Substitutions in a minibinder against ribosomal protein uL10

The target is large ribosomal subunit protein uL10 from Cupriavidus metallidurans: MPLNIEDKKAVVAEVSAQVAKAQTIVVAEYRGITVGDLTKLRATARTQGVYLRVLKNTLARRAVEGTPFAGLAEQMTGPLIYGISEDAVSSAKVLNDFAKTNDKLVLRAGSYNGNVLDAGAVKALASIPSRDELIAQLLGVMQAPVSGFARLLAAVAAKKAEGAPAEAEAPAA

The starting binder has 65 residues, forming two helices joined by a loop: GHNEEEKRRLIRLIFRLYEQLIDTVIEAPSPNISDRERERLEREAERIISLMSIGIAELHAVQNQ

Predicted structure:
């Protein structure tokens, strides 16, 4: 059934709530994606904290109106799927990784903190680890066992000997 | 005490560098910049990654004092 006015208002309100807390929105064209592949994409998005939604472009435009993401509205033509995330890179990573293996989804554009991104910039953004991945890396370092710590110290000492002469001594002082 | 303050300072620095890395990486593919400016941005991204790596190594060293 087509959406009535109350259902359309509810969709816009839901999407606007996601947009209000978002750092990044990514938009991709989709054509003929199988139900099985779309189910996989939705499962990945859920795991990565990405709000993933196929939206009528008129509703998406209304949801970003008056926000820093308003500049993205000019890109909202044709059949699109939207990835919205609080994390700076997660929506880009989810959609880009899927597009690498499925030619039915093609990156169109994105917006990071109101900066409109073309497909190349979205792809570049997708190459950066997510905030949670960085946090996990930092926690691993802070909880490393003693033997792993010894190897890290040896690597740091070797790098200081190669990469920087013993702190060029300041001539003053 | 002092080790906890130093760890918090390093963590804040690492995340500040992370934000700078994102800004640098998204600008580099822009078609509106010169090849020379793109190369400068790419070198800047490499410097930021190196500084983050150093910061992570320093964080590990402070953790074990």
């Amino acid at each position: 059934m087509p959406l009535n006015i109350e259902d359309k208002k509810a969709v816009v309100a839901e999407v606007s709530a996601q947009v209000a807390k978002a750092q990044t929105i990514v938009v991709a064209e989709y054509r003929g994606i199988t139900v099985g592949d779309l189910t996989k994409l939705r499962a990945t998005a859920r795991t990565q904290g990405v709000y993933l939604r196929v939206l009528k472009n008129t509703l998406a435009r209304r949801a970003v109106e008056g926000t820093p993401f308003a500049g993205l509205a000019e890109q909202m033509t044709g059949p699109l799927i939207y990835g919205i995330s609080e994390d700076a890179v997660s929506s880009a990573k989810v959609l880009n990784d899927f597009a690498k293996t499925n030619d039915k989804l093609v990156l169109r554009a994105g917006s990071y903190n109101g900066n409109v991104l073309d497909a190349g910039a979205v792809k570049a953004l997708a190459s950066i680890p997510s905030r949670d991945e960085l946090i996990a890396q930092l926690l691993g370092v802070m909880q490393a066992p003693v033997s792993g710590f010894a190897r890290l110290l040896a690597a740091v000492a070797a790098k200081k000997a190669e990469g920087a002469p013993a702190e060029a001594e300041a001539p003053a002082a | 005490g002092h080790n906890e303050e130093e760890k918090r300072r390093l963590i804040r620095l690492i995340f500040r560098l992370y934000e700078q890395l994102i800004d640098t990486v998204i600008e580099a593919p822009s078609p509106n910049i010169s090849d020379r400016e793109r190369e400068r941005l790419e070198r800047e991204a490499e410097r930021i990654i190196s500084l983050m790596s150093i910061g992570i190594a320093e964080l590990h060293a402070v953790q074990n004092q």

The site on the target includes strand residues Y112 and L117, loop residues V89 and I128, and helical stretches from G120 to S127 and from R131 to M142. All structures and binding effects here are computed rather than measured, and they may be mistaken. Each variant is made from, and compared with, the best design so far, called the parent sequence. Substitutions are always in the binder.

Q: The starting binder has no reliably modelled position on the target, so its Q63, in helix 2, has no known partner. What does Q63M do?

A: Predicted binding is unchanged, and the parent sequence stays. Methionine offers a flexible nonpolar side chain, but alone it does not settle the binder into place.

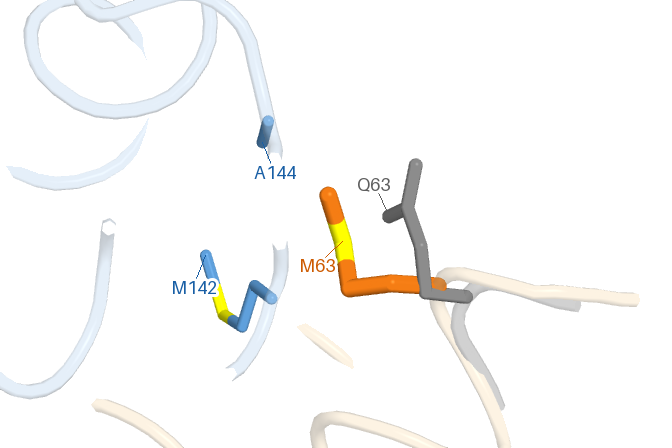
Q63M near target M142 and A144, with the old binder laid onto the new pose, the old side chain gray, the new one orange and target residues blue. Each close-up shows one of several predicted models, with close polar atoms joined by dashes; only those that persist from model to model count as bonds in the text.

Q: Binder Y18 and D23 lie in helix 1 and N64 in helix 2, all without assignable contacts. How do Y18L, D23F and N64M fare together?

A: Computed binding goes down, and placement remains uncertain. All three exchange polar groups for nonpolar ones, but the loss cannot be assigned to any one of them.

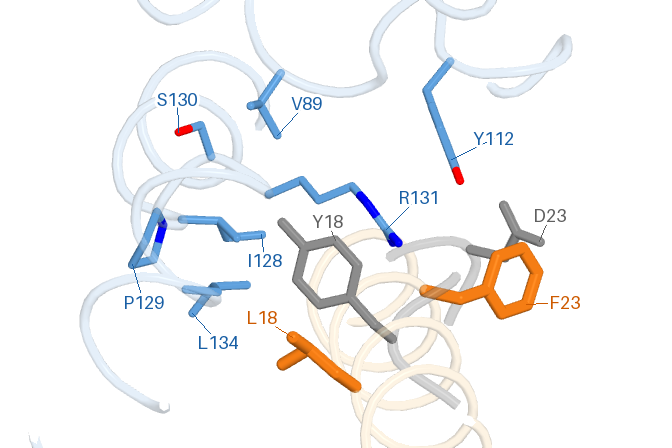
Y18L and D23F with target V89, Y112, I128, R131 and L134.

Q: Binder L21, in helix 1, has no established partner either. What follows from L21I?

A: The variant underperforms in silico. Isoleucine branches close to the backbone and suits helices less well than leucine, a possible cause, though there is no dependable interface to inspect.

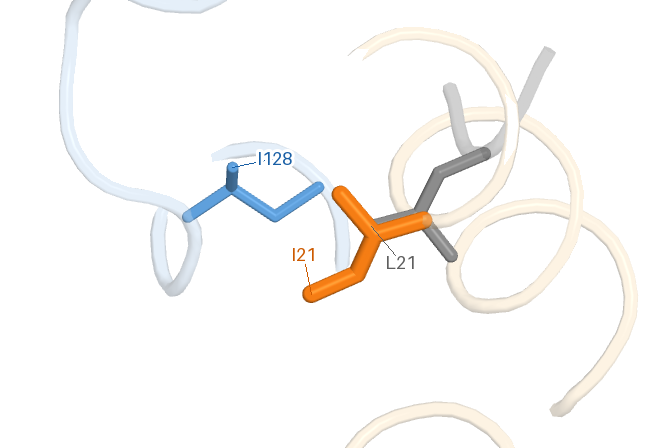
L21I beside target I128.

Q: H60W puts a larger ring in helix 2, where the histidine's contacts are unknown. How does predicted binding respond?

A: It stays about level. The added aromatic surface does not give the binder a definite placement.

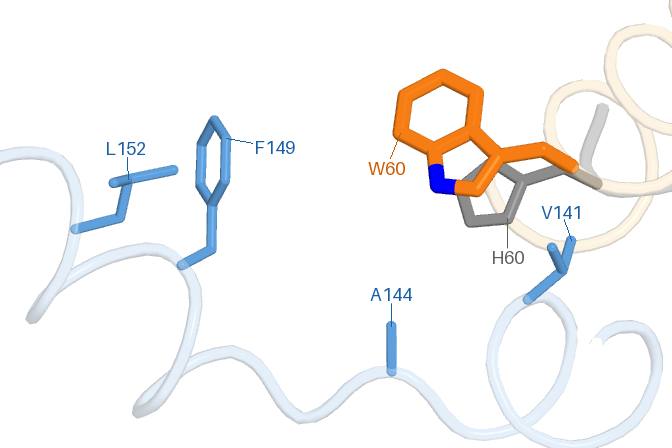
H60W among target V141, A144, F149 and L152.

Q: D23I removes a negative charge with no known partner from helix 1. What is the effect?

A: Expected affinity is essentially the same, and the binder's position is still unresolved. This charge alone does not appear to be the obstacle.

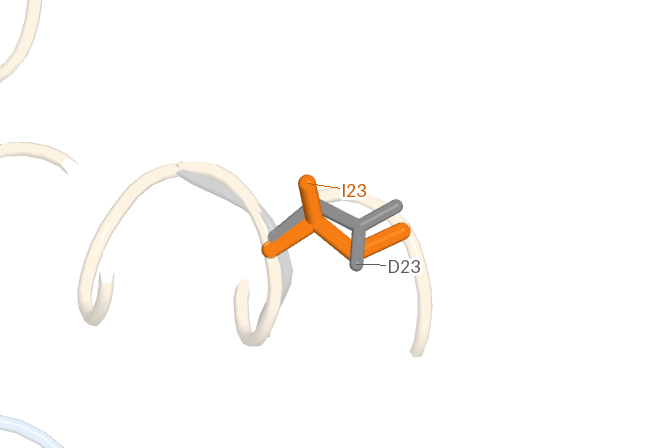
D23I, with the old binder laid onto the new pose and no target residue close enough to draw.

Q: Q63K places a positive charge in helix 2, where the glutamine has no identifiable contact. How does this variant compare?

A: Predicted binding is unchanged. Like methionine at this position, lysine on its own leaves it unclear where the binder sits.

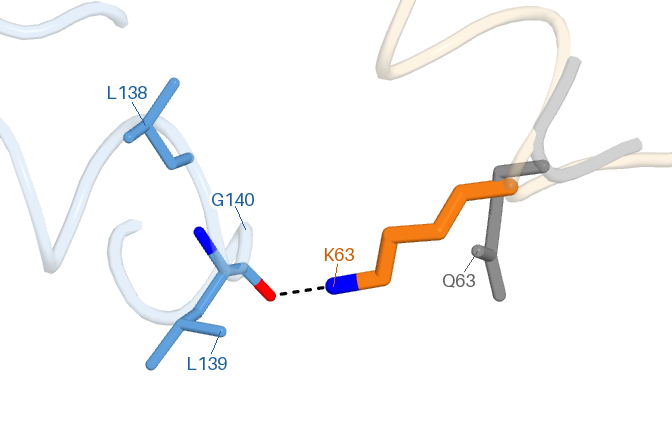
Q63K near target L138, L139 and G140, with the old binder laid onto the new pose.

Q: Binder P29 sits in the loop, its contacts undetermined. What happens with P29I?

A: Computed binding holds steady. Replacing proline should loosen the backbone, but no clear binding mode emerges.

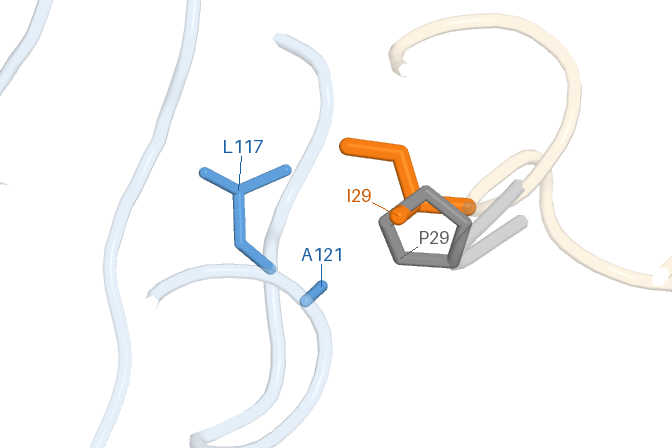
P29I near target L117 and A121, with the old binder laid onto the new pose.

Q: I56V trims one carbon from a helix 2 side chain whose partners are uncertain. What does that do?

A: The substitution is expected to reduce affinity, so the starting design remains the parent sequence. Valine's shorter reach may cost some nonpolar packing, but without a trustworthy model of the complex that is only a guess.

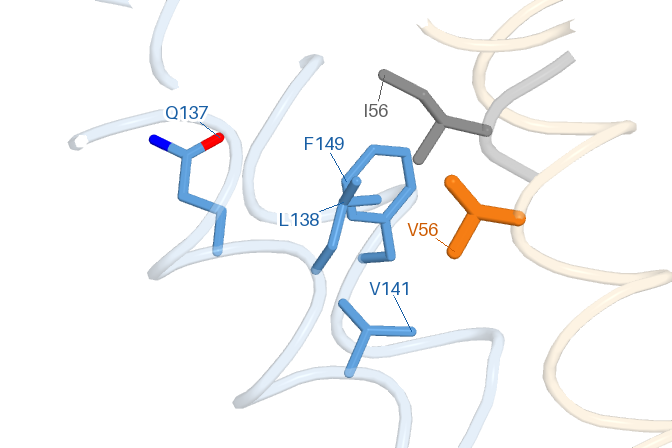
I56V with target Q137, L138, V141 and F149.

Q: L21R in helix 1 is combined with E58Q and Q63M in helix 2. None of the old residues has a reliable contact. What is the result?

A: Predicted binding is greatly improved, and the variant becomes the parent sequence with all three substitutions. The binder now has a definite place on the target. Its R21 lies against target I128, its Q58 forms a hydrogen bond to the backbone of target A172, and its M63 meets target M142.

Arginine can lay its hydrocarbon stem on a nonpolar residue while its charged tip stays in water, and two flexible methionines can adapt to each other's shape. Since Q63M made no appreciable difference alone, the gain probably needs at least one of the other substitutions, but this variant cannot separate their roles.

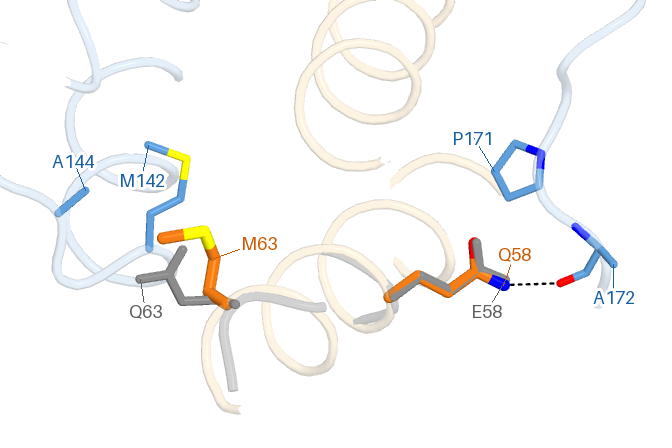
Q63M and E58Q with target M142, A144, P171 and A172, the old binder laid onto the new pose.

Q: Binder S50, in helix 2, makes no consistent contact with the target. How does S50A fare?

A: Predicted binding is unchanged, and the substitution is not kept. Alanine makes no lasting contact either. Elsewhere, binder L13 trades target E169 and A170 for E167, binder L17 and Q20 find partners in the same C-terminal stretch, and binder I22 leaves target V89, all to little net effect.

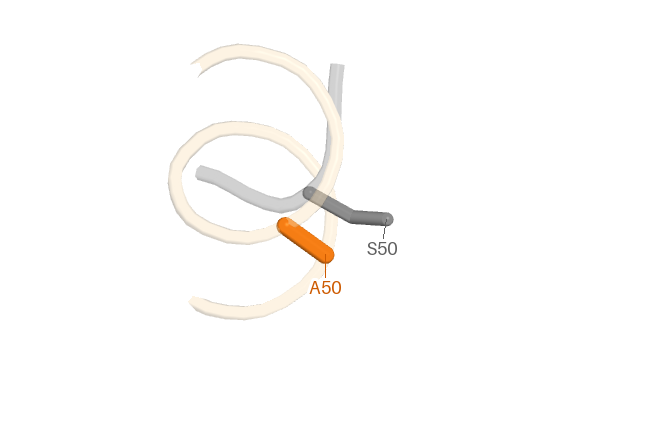
S50A, with no target residue close enough to draw.

Q: Binder R21, in helix 1, rests on target I128. What does R21L do?

A: Computed binding goes down. Leucine still touches I128, but binder I14 loses target L138 and binder Y18 loses target R131, while the start of helix 1 picks up target L152, V156 and K159. This single reversal shows that arginine contributes in the parent sequence. Contact with I128 is evidently not enough, and arginine may help set how the whole helix lies.

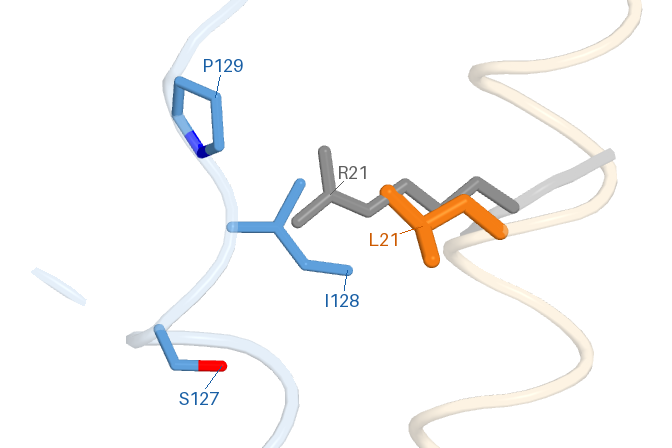
R21L beside target S127, I128 and P129.

Q: In helix 2, binder Q58 is hydrogen bonded to the backbone of target A172. What follows from Q58I?

A: The variant performs about as well as the parent sequence in silico, and Q58 stays. Isoleucine, whose side chain cannot form that bond, lies against target V156 as the binder shifts. Either the hydrogen bond is worth little or the new nonpolar contacts make up for it.

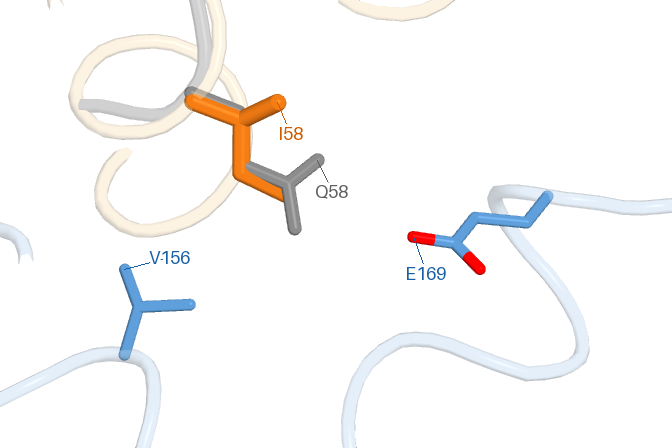
Q58I near target V156 and E169, with the old binder laid onto the new pose.

Q: R21K exchanges the arginine lying against target I128 for another positively charged residue. What is the outcome?

A: The substitution is predicted to destabilize the complex. Lysine also reaches I128, and binder R16 gains a salt bridge with target E169, but binder I14 loses target L138, as it does with leucine at position 21. Neither a positive charge nor a nonpolar side chain reproduces arginine's effect. Its greater length or its broad, flat guanidinium group may matter, though the direct contacts do not show how.

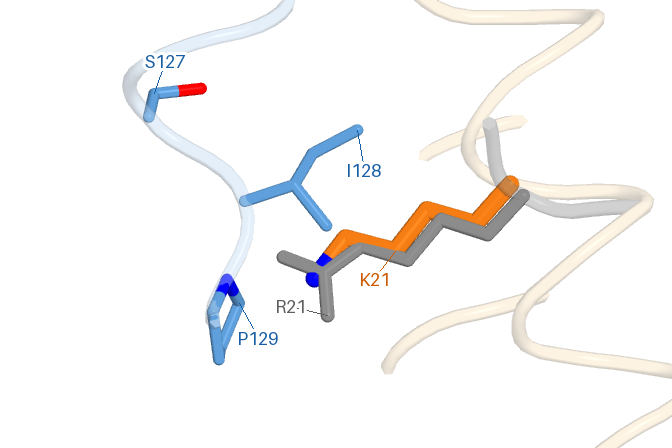
R21K beside target S127, I128 and P129.

Q: Binder E19, in helix 1, forms a salt bridge with target K160. How does E19Y compare?

A: Computed binding goes up, and E19Y joins the parent sequence. The salt bridge is gone, and the tyrosine only grazes target Q23, Y112 and R131. The binder shifts, bringing its I22 onto target L125 and its M52 onto target L134, while its R12 and L13 let go of target V156, E169 and A170.

The tyrosine's own contacts seem too light to explain the gain. More plausibly, the substitution favors a position with better nonpolar packing by other residues. An exposed salt bridge often contributes little, because water competes for both charges.

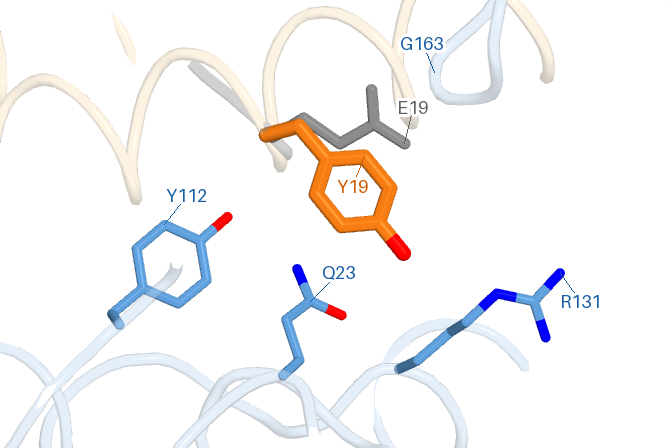
E19Y with target Q23, Y112, R131 and G163, the old binder laid onto the new pose.

Q: With Y19 in the parent sequence, binder S50 in helix 2 still has no regular target partner. What does S50A do in this setting?

A: Predicted binding is slightly improved, and the substitution is carried forward. The binder shifts, but A50 has no stable contact with the target, so contacts do not explain the change. Alanine favors helices more than serine does and may steady helix 2. Any such benefit is small and may depend on context, since the same substitution is neutral in the earlier parent sequence.

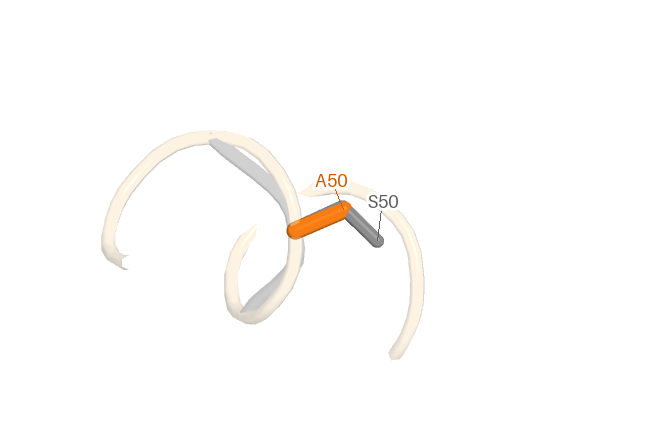
S50A, with the old binder laid onto the new pose and no target residue close enough to draw.

Q: In helix 1, binder I26 sits against target Y112, L117 and L125. Binder R12 in the same helix and I48 in helix 2 have no persistent contacts. How do R12F, I26V and I48K fare together?

A: The variant underperforms in silico, and none of the three is kept. Binder F12 just brushes target E169, and K48 finds no regular partner. V26 retains the isoleucine's neighbors and adds a hydrogen bond from its backbone to target N115. As the binder moves, its P29 leaves target G120 and its R8 comes near the like charge of target K159. That repulsion, looser packing by valine or a disturbance of the binder's own fold could each contribute, and no single substitution can be blamed.

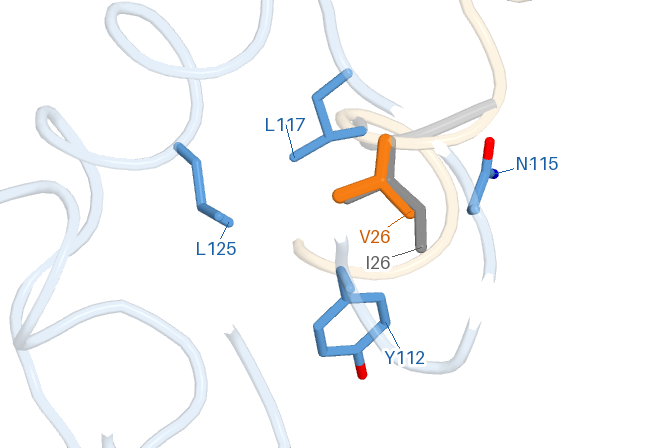
I26V with target Y112, N115, L117 and L125, the old binder laid onto the new pose.

Q: Binder I14, in helix 1, touches target L134 and L138. What is the effect of I14Y?

A: Predicted binding is sharply reduced. Tyrosine touches both leucines and adds a hydrogen bond to target Q137, but the binder is displaced. Its Y18 loses a hydrogen bond to the backbone of target R131, and its I56 loses target L138. The ring is probably too bulky for the space that isoleucine fills, so the new hydrogen bond comes at the expense of contacts on both binder helices.

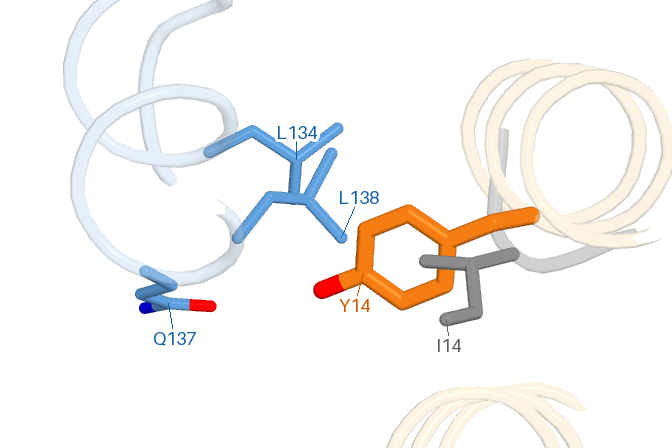
I14Y with target L134, Q137 and L138.

The best design overall carries E19Y, L21R, S50A, E58Q and Q63M: GHNEEEKRRLIRLIFRLYYQRIDTVIEAPSPNISDRERERLEREAERIIALMSIGIAQLHAVMNQ

It far outperforms the starting binder in silico, although its interface is modelled with only moderate confidence.

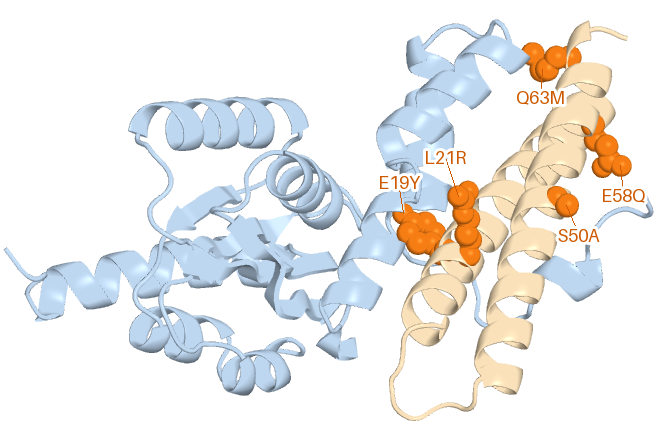
The whole final complex, with the target pale blue, the binder pale orange and the side chains that differ from the start as orange spheres.

The predictions favor a largely nonpolar binding face, carried mostly by helix 1. Binder I14 and F15 cover target L134 and L138, while binder I22, V25 and I26 spread over the patch formed by target V89, Y112, L117, A124, L125 and I128. Between these groups, binder Y18 lies against target I128 and L134 and forms hydrogen bonds to the backbone of target P129 and R131. In the loop, binder P29 meets target G120 and A121. Helix 2 extends the face, with M52 on target L134, I56 on target L138, L59 and H60 on target V141, and M63 on target M142. Many of these roles rest on the modelled structure alone.

Among the residues compared, the predictions prefer isoleucine at binder position 14, arginine at 21, tyrosine at 19 and, slightly, alanine at 50, while glutamine and isoleucine do about equally well at 58. They disfavor a bulky tyrosine at 14, leucine or lysine in place of R21 and, in the starting design, isoleucine at 21 or the shorter valine at 56. Across these variants, preserving the nonpolar fit around target L125, L134 and L138 appears to matter more to predicted affinity than adding a hydrogen bond or salt bridge.